The target is a bacterial cytokinin riboside 5'-monophosphate phosphoribohydrolase: MNACTVYCGSRVGAHPDYLDAASRLGKGLAARGLTLVYGGGNVGLMGALAEAALAAGGCVHGVMPRKLVDREVAHAGLTRLDVVETMHERKQCMIDQGDAYIALPGGIGTLEEIMEVLSWRNIGYFHKPVAFLNVRGIYDGLLEALSVLMREGFIDPEWLGAIVVEQDPDCLLDRLVSDPFPGRSENAPV

The starting design is an 85-residue minibinder: GDDKLTFLDIMKYMVELQNQVKKDPDASMEDWEDALYEVSNAVAGKTFDSAEELKAFLDEVAENSDRISPKMLEMFKAVIDEENQ

Here is the predicted structure of the unmutated complex.
């Protein structure tokens, strides 16, 4: 495992805990020699994540569509910036660069991104770890909704059981490195 | 810490400012989000030795921006002062 793709919100959220978690995750990635792959922005949780990784001496790869580069001055310290032409290309590039995928708190765009990864894993396009950093239980409602779909026969139990969920950034990263498919064998359906 | 103001410190001021703006019935959340976005980009990769240095920098950012009104600038400075007492 060399790189983690992180999806997160561009806003700061209602509580400083979201910023603290983003900052700790960035530092934790750098401390483990893991490259951060993210959306390239300088704002909100994205900004806090990237700043912390860079300040800790980590490698940070941003992926930005050309139309946003002029408005969102790329972080001056990014190790690498991939400029793509479309949002579809941005999503694909971020997926391709990651060995694991982490959802920080965020809005609909963050959910769309992490669910796309989970959908692709479910149909067997790749076999890579997926985690939610469940700060303040922000994803409890989503995880319960997925459990309902599982109980009603629309989601395979092994798909749901293979998602890493932690509230603490360091615990999440330690699990991604040591037990990326909790409660399941490596051959769990994806 | 009390020695330098980091990007994380500045983003936490934005949490407090956002919460204050939500209480103001005359505030445009879209206008405030645009202003905070611009400040985030401007401070990225920087640290500041003091609240006074940060406030002087924000004066410069506001002078070069159509998105940061004098009212917004003063509210941001007030939050910075309150959090650094």
């Amino acid at each position: 495992m060399n790189a983690c793709t992180v999806y997160c919100g561009s806003r700061v959220g209602a509580h400083p805990d979201y910023l603290d978690a983003a900052s700790r995750l960035g530092k934790g990635l750098a401390a483990r020699g893991l490259t951060l792959v993210y959306g390239g922005g300088n704002v909100g949780l994205m900004g806090a994540l990237a700043e912390a990784a860079l300040a800790a001496g980590g490698c940070v790869h941003g992926v930005m569509p050309r139309k946003l580069v002029d408005r969102e001055v790329a972080h001056a310290g990014l190790t690498r910036l991939d400029v793509v032409e479309t949002m579809h290309e941005r999503k694909q590039c971020m997926i391709d660069q990651g060995d694991a995928y982490i959802a920080l708190p965020g809005g609909i765009g963050t959910l769309e991104e992490i669910m796309e990864v989970l959908s692709w894993r479910n149909i067997g396009y790749f076999h890579k770890p997926v985690a939610f950093l469940n700060v303040r239980g922000i994803y409890d409602g989503l995880l319960e909704a997925l459990s309902v779909l599982m109980r009603e026969g629309f989601i395979d139990p092994e798909w749901l059981g293979a998602i890493v969920v932690e509230q603490d950034p360091d615990c999440l990263l330690d699990r991604l490195v040591s037990d990326p498919f909790p409660g399941r064998s490596e051959n769990a359906p994806v | 810490g009390d020695d330098k103001l980091t990007f994380l410190d500045i983003m936490k001021y934005m949490v407090e400012l956002q919460n204050q703006v939500k209480k103001d019935p005359d505030a445009s959340m879209e206008d405030w989000e645009d202003a905070l976005y611009e400040v985030s980009n401007a401070v990225a990769g920087k640290t500041f030795d003091s609240a006074e240095e940060l406030k002087a920098f924000l004066d410069e950012v506001a002078e070069n921006s159509d998105r940061i009104s004098p009212k917004m600038l003063e509210m941001f400075k007030a939050v910075i002062d309150e959090e650094n007492q």

The site combines target loops, around Val12, Val43 and His75, with helical stretches at Pro16 to Ser23, Gly47 to Glu51, and Arg71. The binder meets it mainly through helices 1 and 2. Every structure here is computed, and every verdict on binding is a prediction from a modelled interface, not a measurement. Each candidate edits the best binder so far, called the working design.

What happens when K12N in helix 1 is combined with S40L and N41Q in helix 2?

Result: The trio is predicted to weaken binding greatly. Binder Lys12 originally rests against target Pro16 and forms a salt bridge with Asp20, while binder Ser40 meets target Val43. The candidate cannot be placed reliably. Lost charge pairing or crowding could be responsible, but no edit can be singled out.

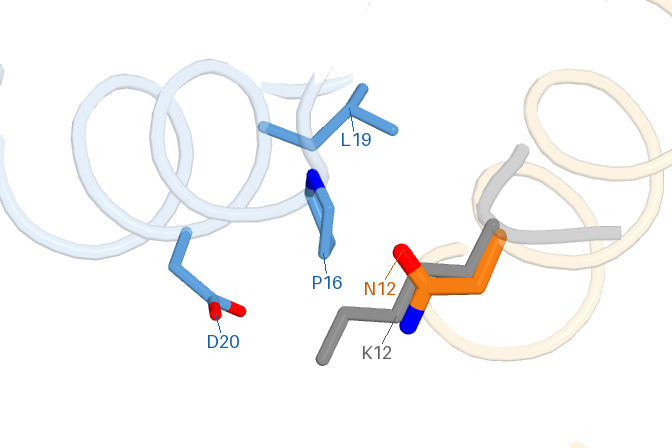
K12N is laid onto the earlier design's pose, with the old side chain gray, the new one orange, and target Pro16, Leu19 and Asp20 blue. These views use one predicted model apiece and draw its polar contacts as dashes; the text counts only contacts that most of the models share.

How does S40G fare in helix 2?

Result: The calculation strongly disfavors it. The serine side chain that lies against target Val43 is gone, and no dependable pose emerges. In this background, glycine may leave a gap or loosen the helix.

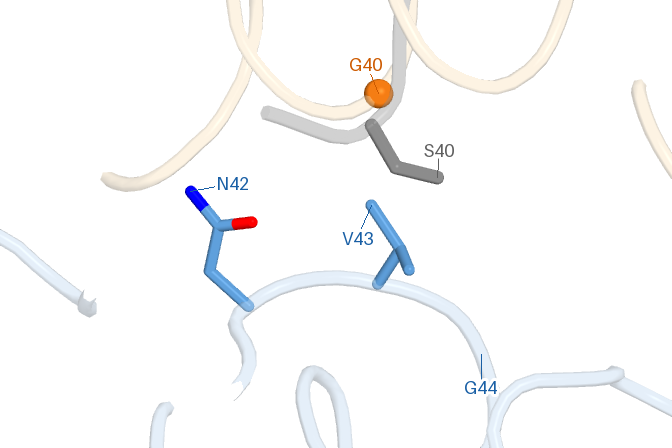
S40G is shown with target Asn42, Val43 and Gly44.

What about F7Y and M14L in helix 1, together with L36Q in helix 2?

Result: This set is predicted to improve binding and becomes the working design. Binder Tyr7 keeps phenylalanine's place against target Gly47, Ala48 and Glu51, and adds a hydrogen bond to the target's Asn42 backbone. Binder Gln36, unlike the leucine, hydrogen-bonds to the backbone of target Val12, which binder Trp32 now also touches. Binder Leu14 makes no lasting contact. This candidate alone cannot divide the credit.

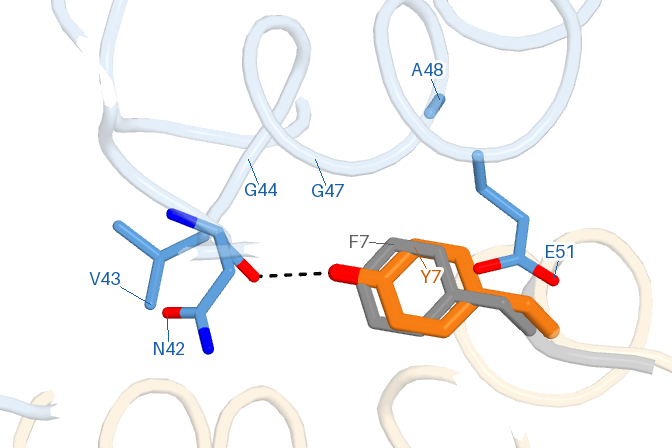
F7Y appears with target Asn42, Gly47, Ala48 and Glu51.

What does N84L do in helix 4?

Result: By the model, this candidate is less likely to bind. Neither residue engages the target. Binder Tyr37 loses its contact with target Arg71, but the link to this edit is unclear.

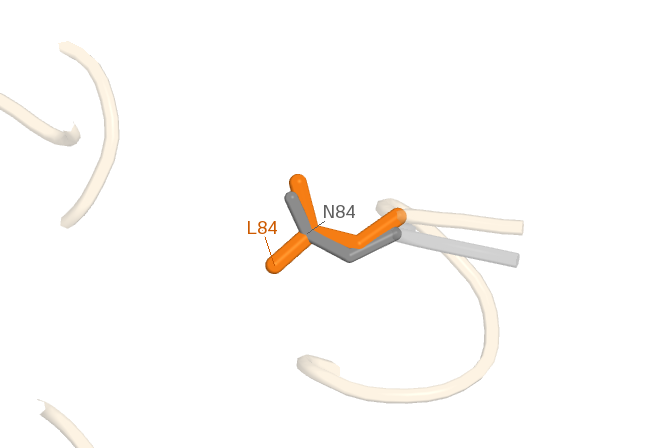
N84L is shown with no target residue near enough to draw.

How does helix 2 take Q36R?

Result: The edit is predicted to impair binding severely. Glutamine's hydrogen bond to the target's Val12 backbone gives way to an uncertain pose. Arginine may be too long here, or repelled by nearby target Arg11.

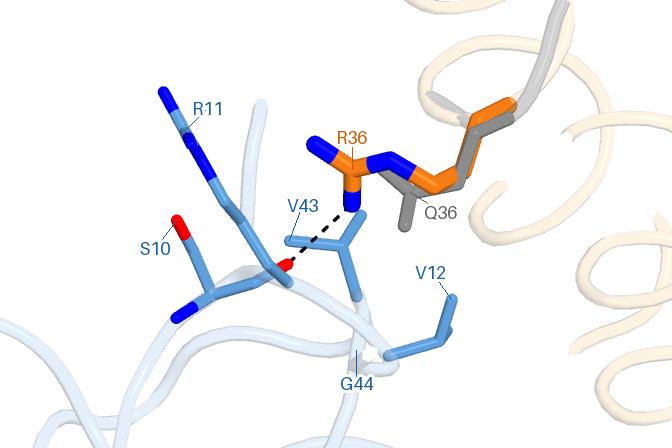
Q36R is drawn with target Arg11, Val12 and Val43.

What follows from E33Q, also in helix 2?

Result: It is predicted to weaken binding. Binder Glu33 forms a salt bridge with target Arg11, which glutamine only grazes. The side chains are similar in size, so the negative charge probably matters.

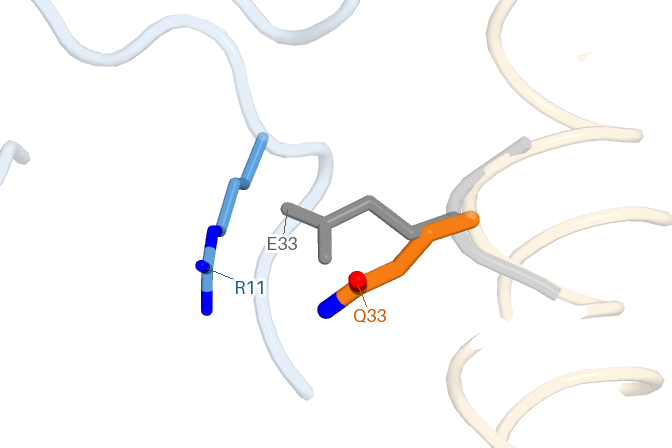
E33Q appears beside target Arg11.

What is the effect of A56E in helix 3?

Result: Predicted binding is essentially unchanged, and the working design keeps alanine. Neither side chain holds a contact with the target, so the added charge has no evident partner there.

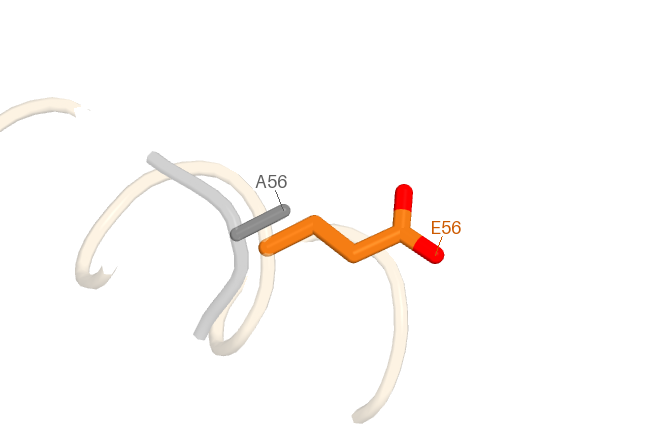
A56E is shown with no target residue in drawing range.

How does K12R play out in helix 1?

Result: The model finds this candidate far less likely to bind. Lysine fits against target Pro16 and pairs with Asp20, whereas arginine yields no trustworthy placement. Since the charge is preserved, lysine's slimmer tip may matter too.

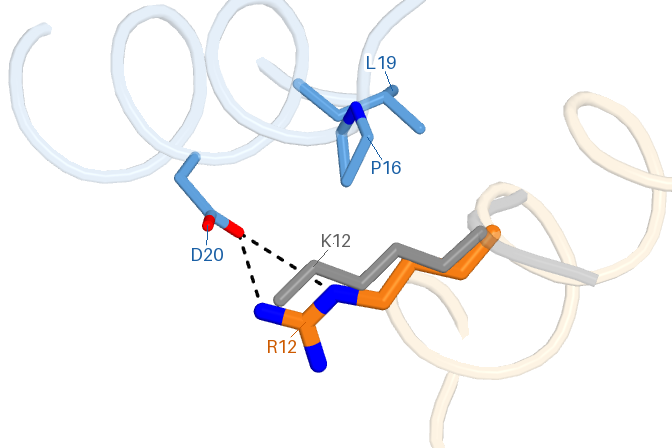
K12R is shown with target Pro16, Leu19 and Asp20.

What comes of A44R, in the loop after helix 2?

Result: The calculation disfavors it. Alanine only brushes target Asn42 and Glu51, while arginine settles against Asn42 and His75. However, binder Gln36 loses its backbone hydrogen bond to target Val12, and binder Tyr7 and Tyr37 slip off target Ala48 and Arg71, respectively. The larger residue may shift the whole binder.

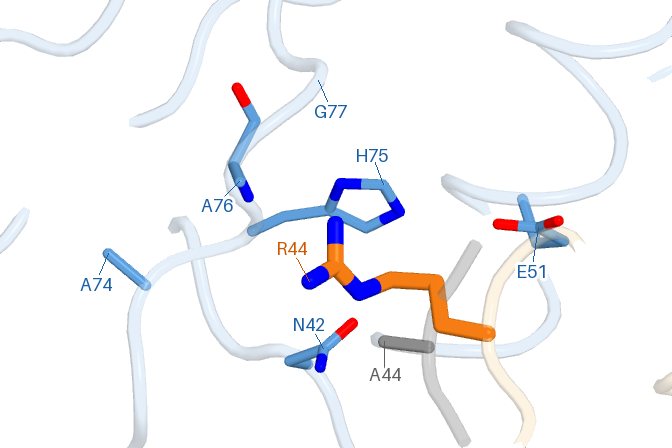
A44R is drawn with target Asn42, Glu51 and His75.

What if Q36L restores the original leucine in helix 2?

Result: The reversal is predicted to weaken binding sharply. Leucine's side chain cannot hydrogen-bond to the backbone of target Val12, and binder Trp32 also loses touch with that valine. This isolates binder Gln36 as an important part of the earlier triple edit.

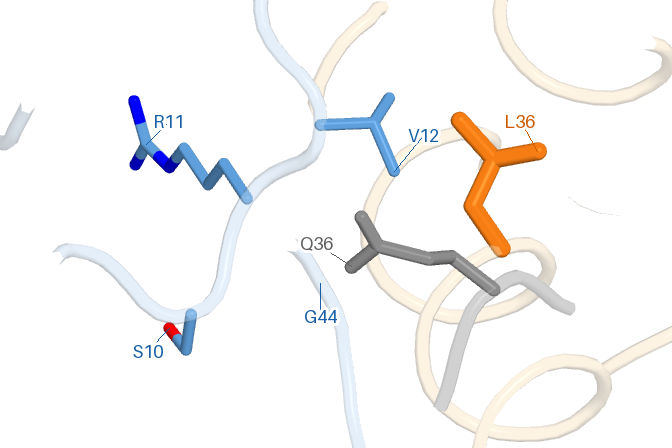
Q36L appears with target Ser10, Arg11, Val12 and Gly44.

How does the loop after helix 2 respond to G45H?

Result: This edit is predicted to impair binding. Histidine retains glycine's backbone hydrogen bond to target Glu51 and adds bonds to the target's Glu51, His75 and Gly77 backbone. Meanwhile, binder Tyr37 parts from target Arg71. The loop may need glycine's flexibility more than extra contacts.

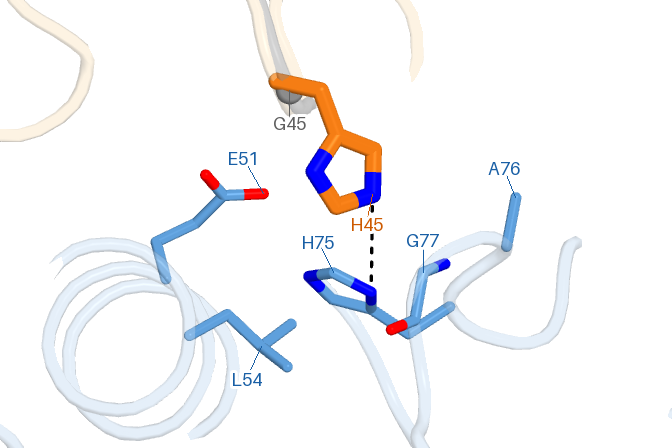
G45H is shown with target Glu51, His75 and Gly77.

What does S40G do in the current working design?

Result: Here it is predicted to strengthen binding, and it is carried forward. Glycine only skims target Asn42 and Val43, but binder Gln36 now reaches that valine. Removing serine may make room for the glutamine a helical turn away. That would fit the opposite outcome earlier, when binder position 36 holds leucine.

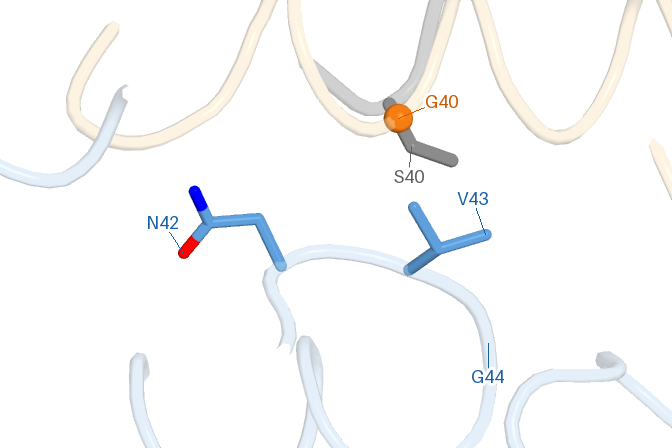
S40G is drawn beside target Asn42, Val43 and Gly44.

How does N84L fare on this background?

Result: The calculation again disfavors it. This end of helix 4 stays off the target with either residue, so the contacts offer no explanation.

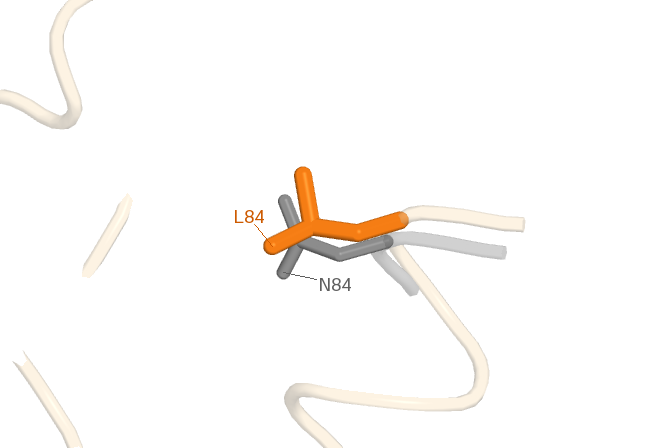
N84L appears with no target residue close enough to include.

What happens with Y7L and L14M in helix 1, plus the loop edit R67H?

Result: Binding becomes much less likely, by the model. Beforehand, only Tyr7 of these binder residues engages the target steadily, and afterwards the pose is unreliable. Losing its ring and its hydrogen bond to target Asn42 is a plausible cause, though the edits are not separated.

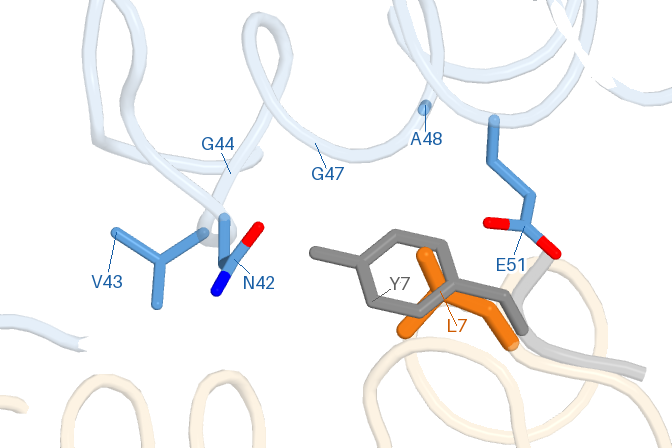
Y7L is shown with target Asn42, Gly47, Ala48 and Glu51.

What does Q20E do in helix 1?

Result: The calculation rates it about the same, so glutamine stays. Neither residue has a lasting target contact. Binder Gln36 loses touch with target Val43 at no clear cost, suggesting that this contact alone does not explain the gain from S40G.

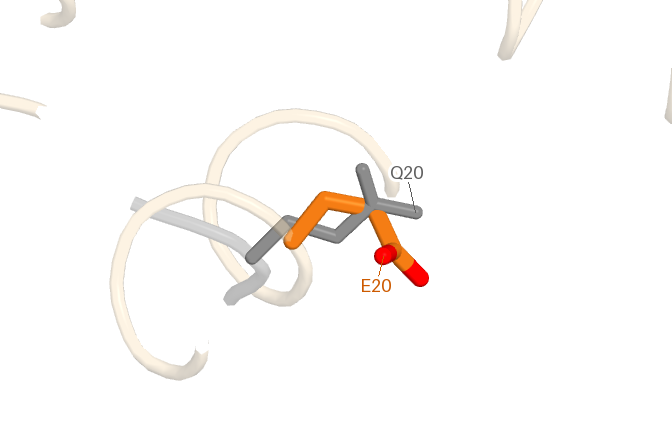
Q20E is drawn with no target residue nearby.

How does Q36L behave now that the binder has Gly40?

Result: It is again predicted to impair binding greatly. Glutamine nestles against target Arg11, Val12 and Val43 and bonds to the Val12 backbone, and leucine keeps none of this. Binder Met11 and Trp32 also leave target Val12. New contacts from binder Asn19 to target Ala14 and binder Tyr37 to target Ser10 apparently cannot compensate.

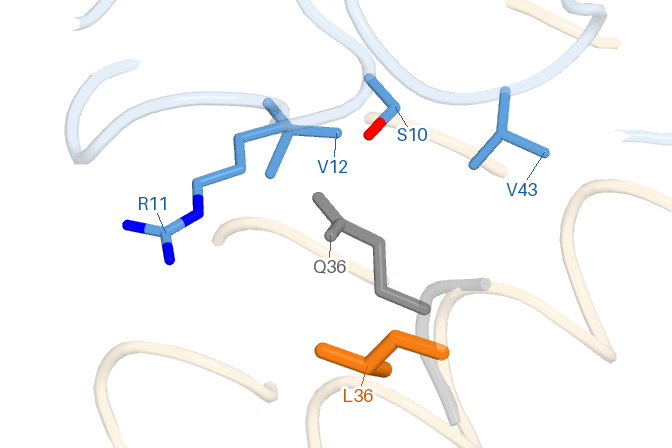
Q36L is shown with target Ser10, Arg11, Val12 and Val43.

What is the effect of W32F in helix 2?

Result: The calculation favors it, and it joins the working design. Tryptophan leans on target Val12, while phenylalanine scarcely reaches it. Binder Leu14 now meets that valine, although binder Gln36 leaves target Val43. The smaller ring may let helix 1 settle closer.

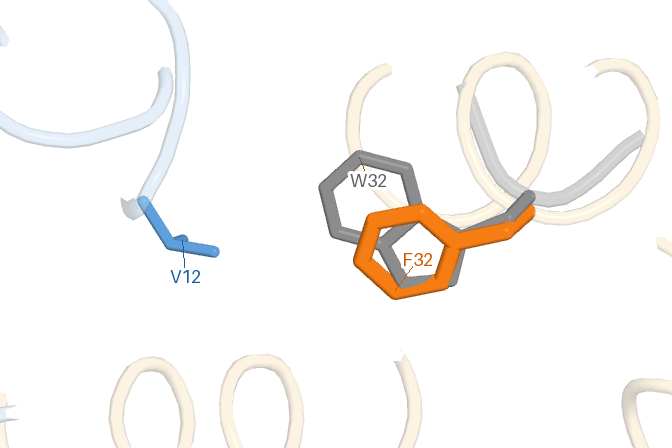
W32F appears beside target Val12.

How does L8V fare in helix 1?

Result: It is predicted to weaken binding. Leucine lies against target Leu19 and Ser23, whereas valine makes only glancing contact with target Asp20, Ser23 and Ala48. It is probably too short for this patch, and it also suits helices less well.

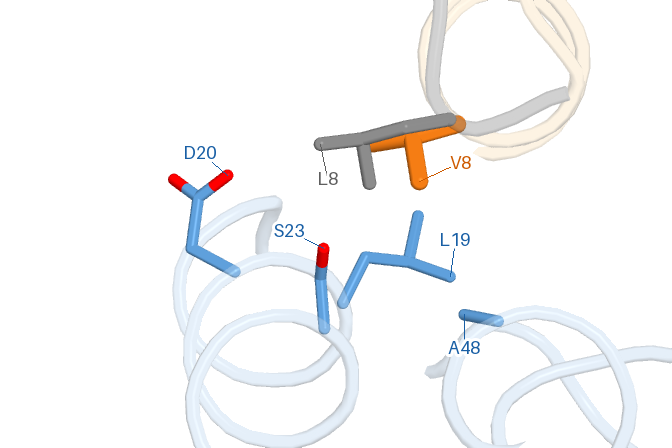
L8V is drawn with target Leu19, Asp20, Ser23 and Ala48.

The best design overall carries F7Y, M14L, W32F, L36Q and S40G, and is predicted to bind far better than the start: GDDKLTYLDIMKYLVELQNQVKKDPDASMEDFEDAQYEVGNAVAGKTFDSAEELKAFLDEVAENSDRISPKMLEMFKAVIDEENQ

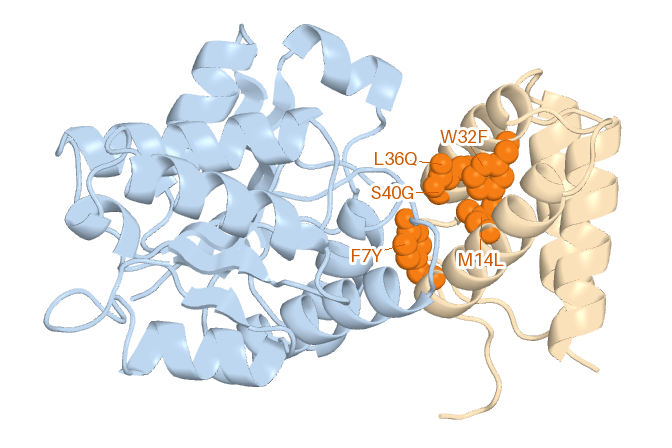
The final complex shows the target in pale blue and the binder in pale orange, with side chains that differ from the start as orange spheres.

The predictions favor a binder that covers the target's hydrophobic side chains and hydrogen-bonds to its loop backbones. Binder Met11, Leu14 and Val15 gather around target Val12, and binder Leu8 has the length to reach target Leu19. Glutamine at binder position 36 is the best-supported backbone partner, strongly preferred to leucine or arginine. Binder Tyr7, Gln18 and Tyr37 likewise bond to the backbones of target Asn42, Gly13 and Arg71, respectively, though none is tested alone. For charge pairing, the model prefers binder Lys12 opposite target Asp20 and binder Glu33 opposite target Arg11.

Around these contacts, the predictions favor modest size in the binder: phenylalanine over tryptophan at 32, and glycine at 40, though only in the background containing Gln36. They disfavor arginine at 12, bulky replacements for Ala44 and Gly45 even when these add contacts, and leucine at 84.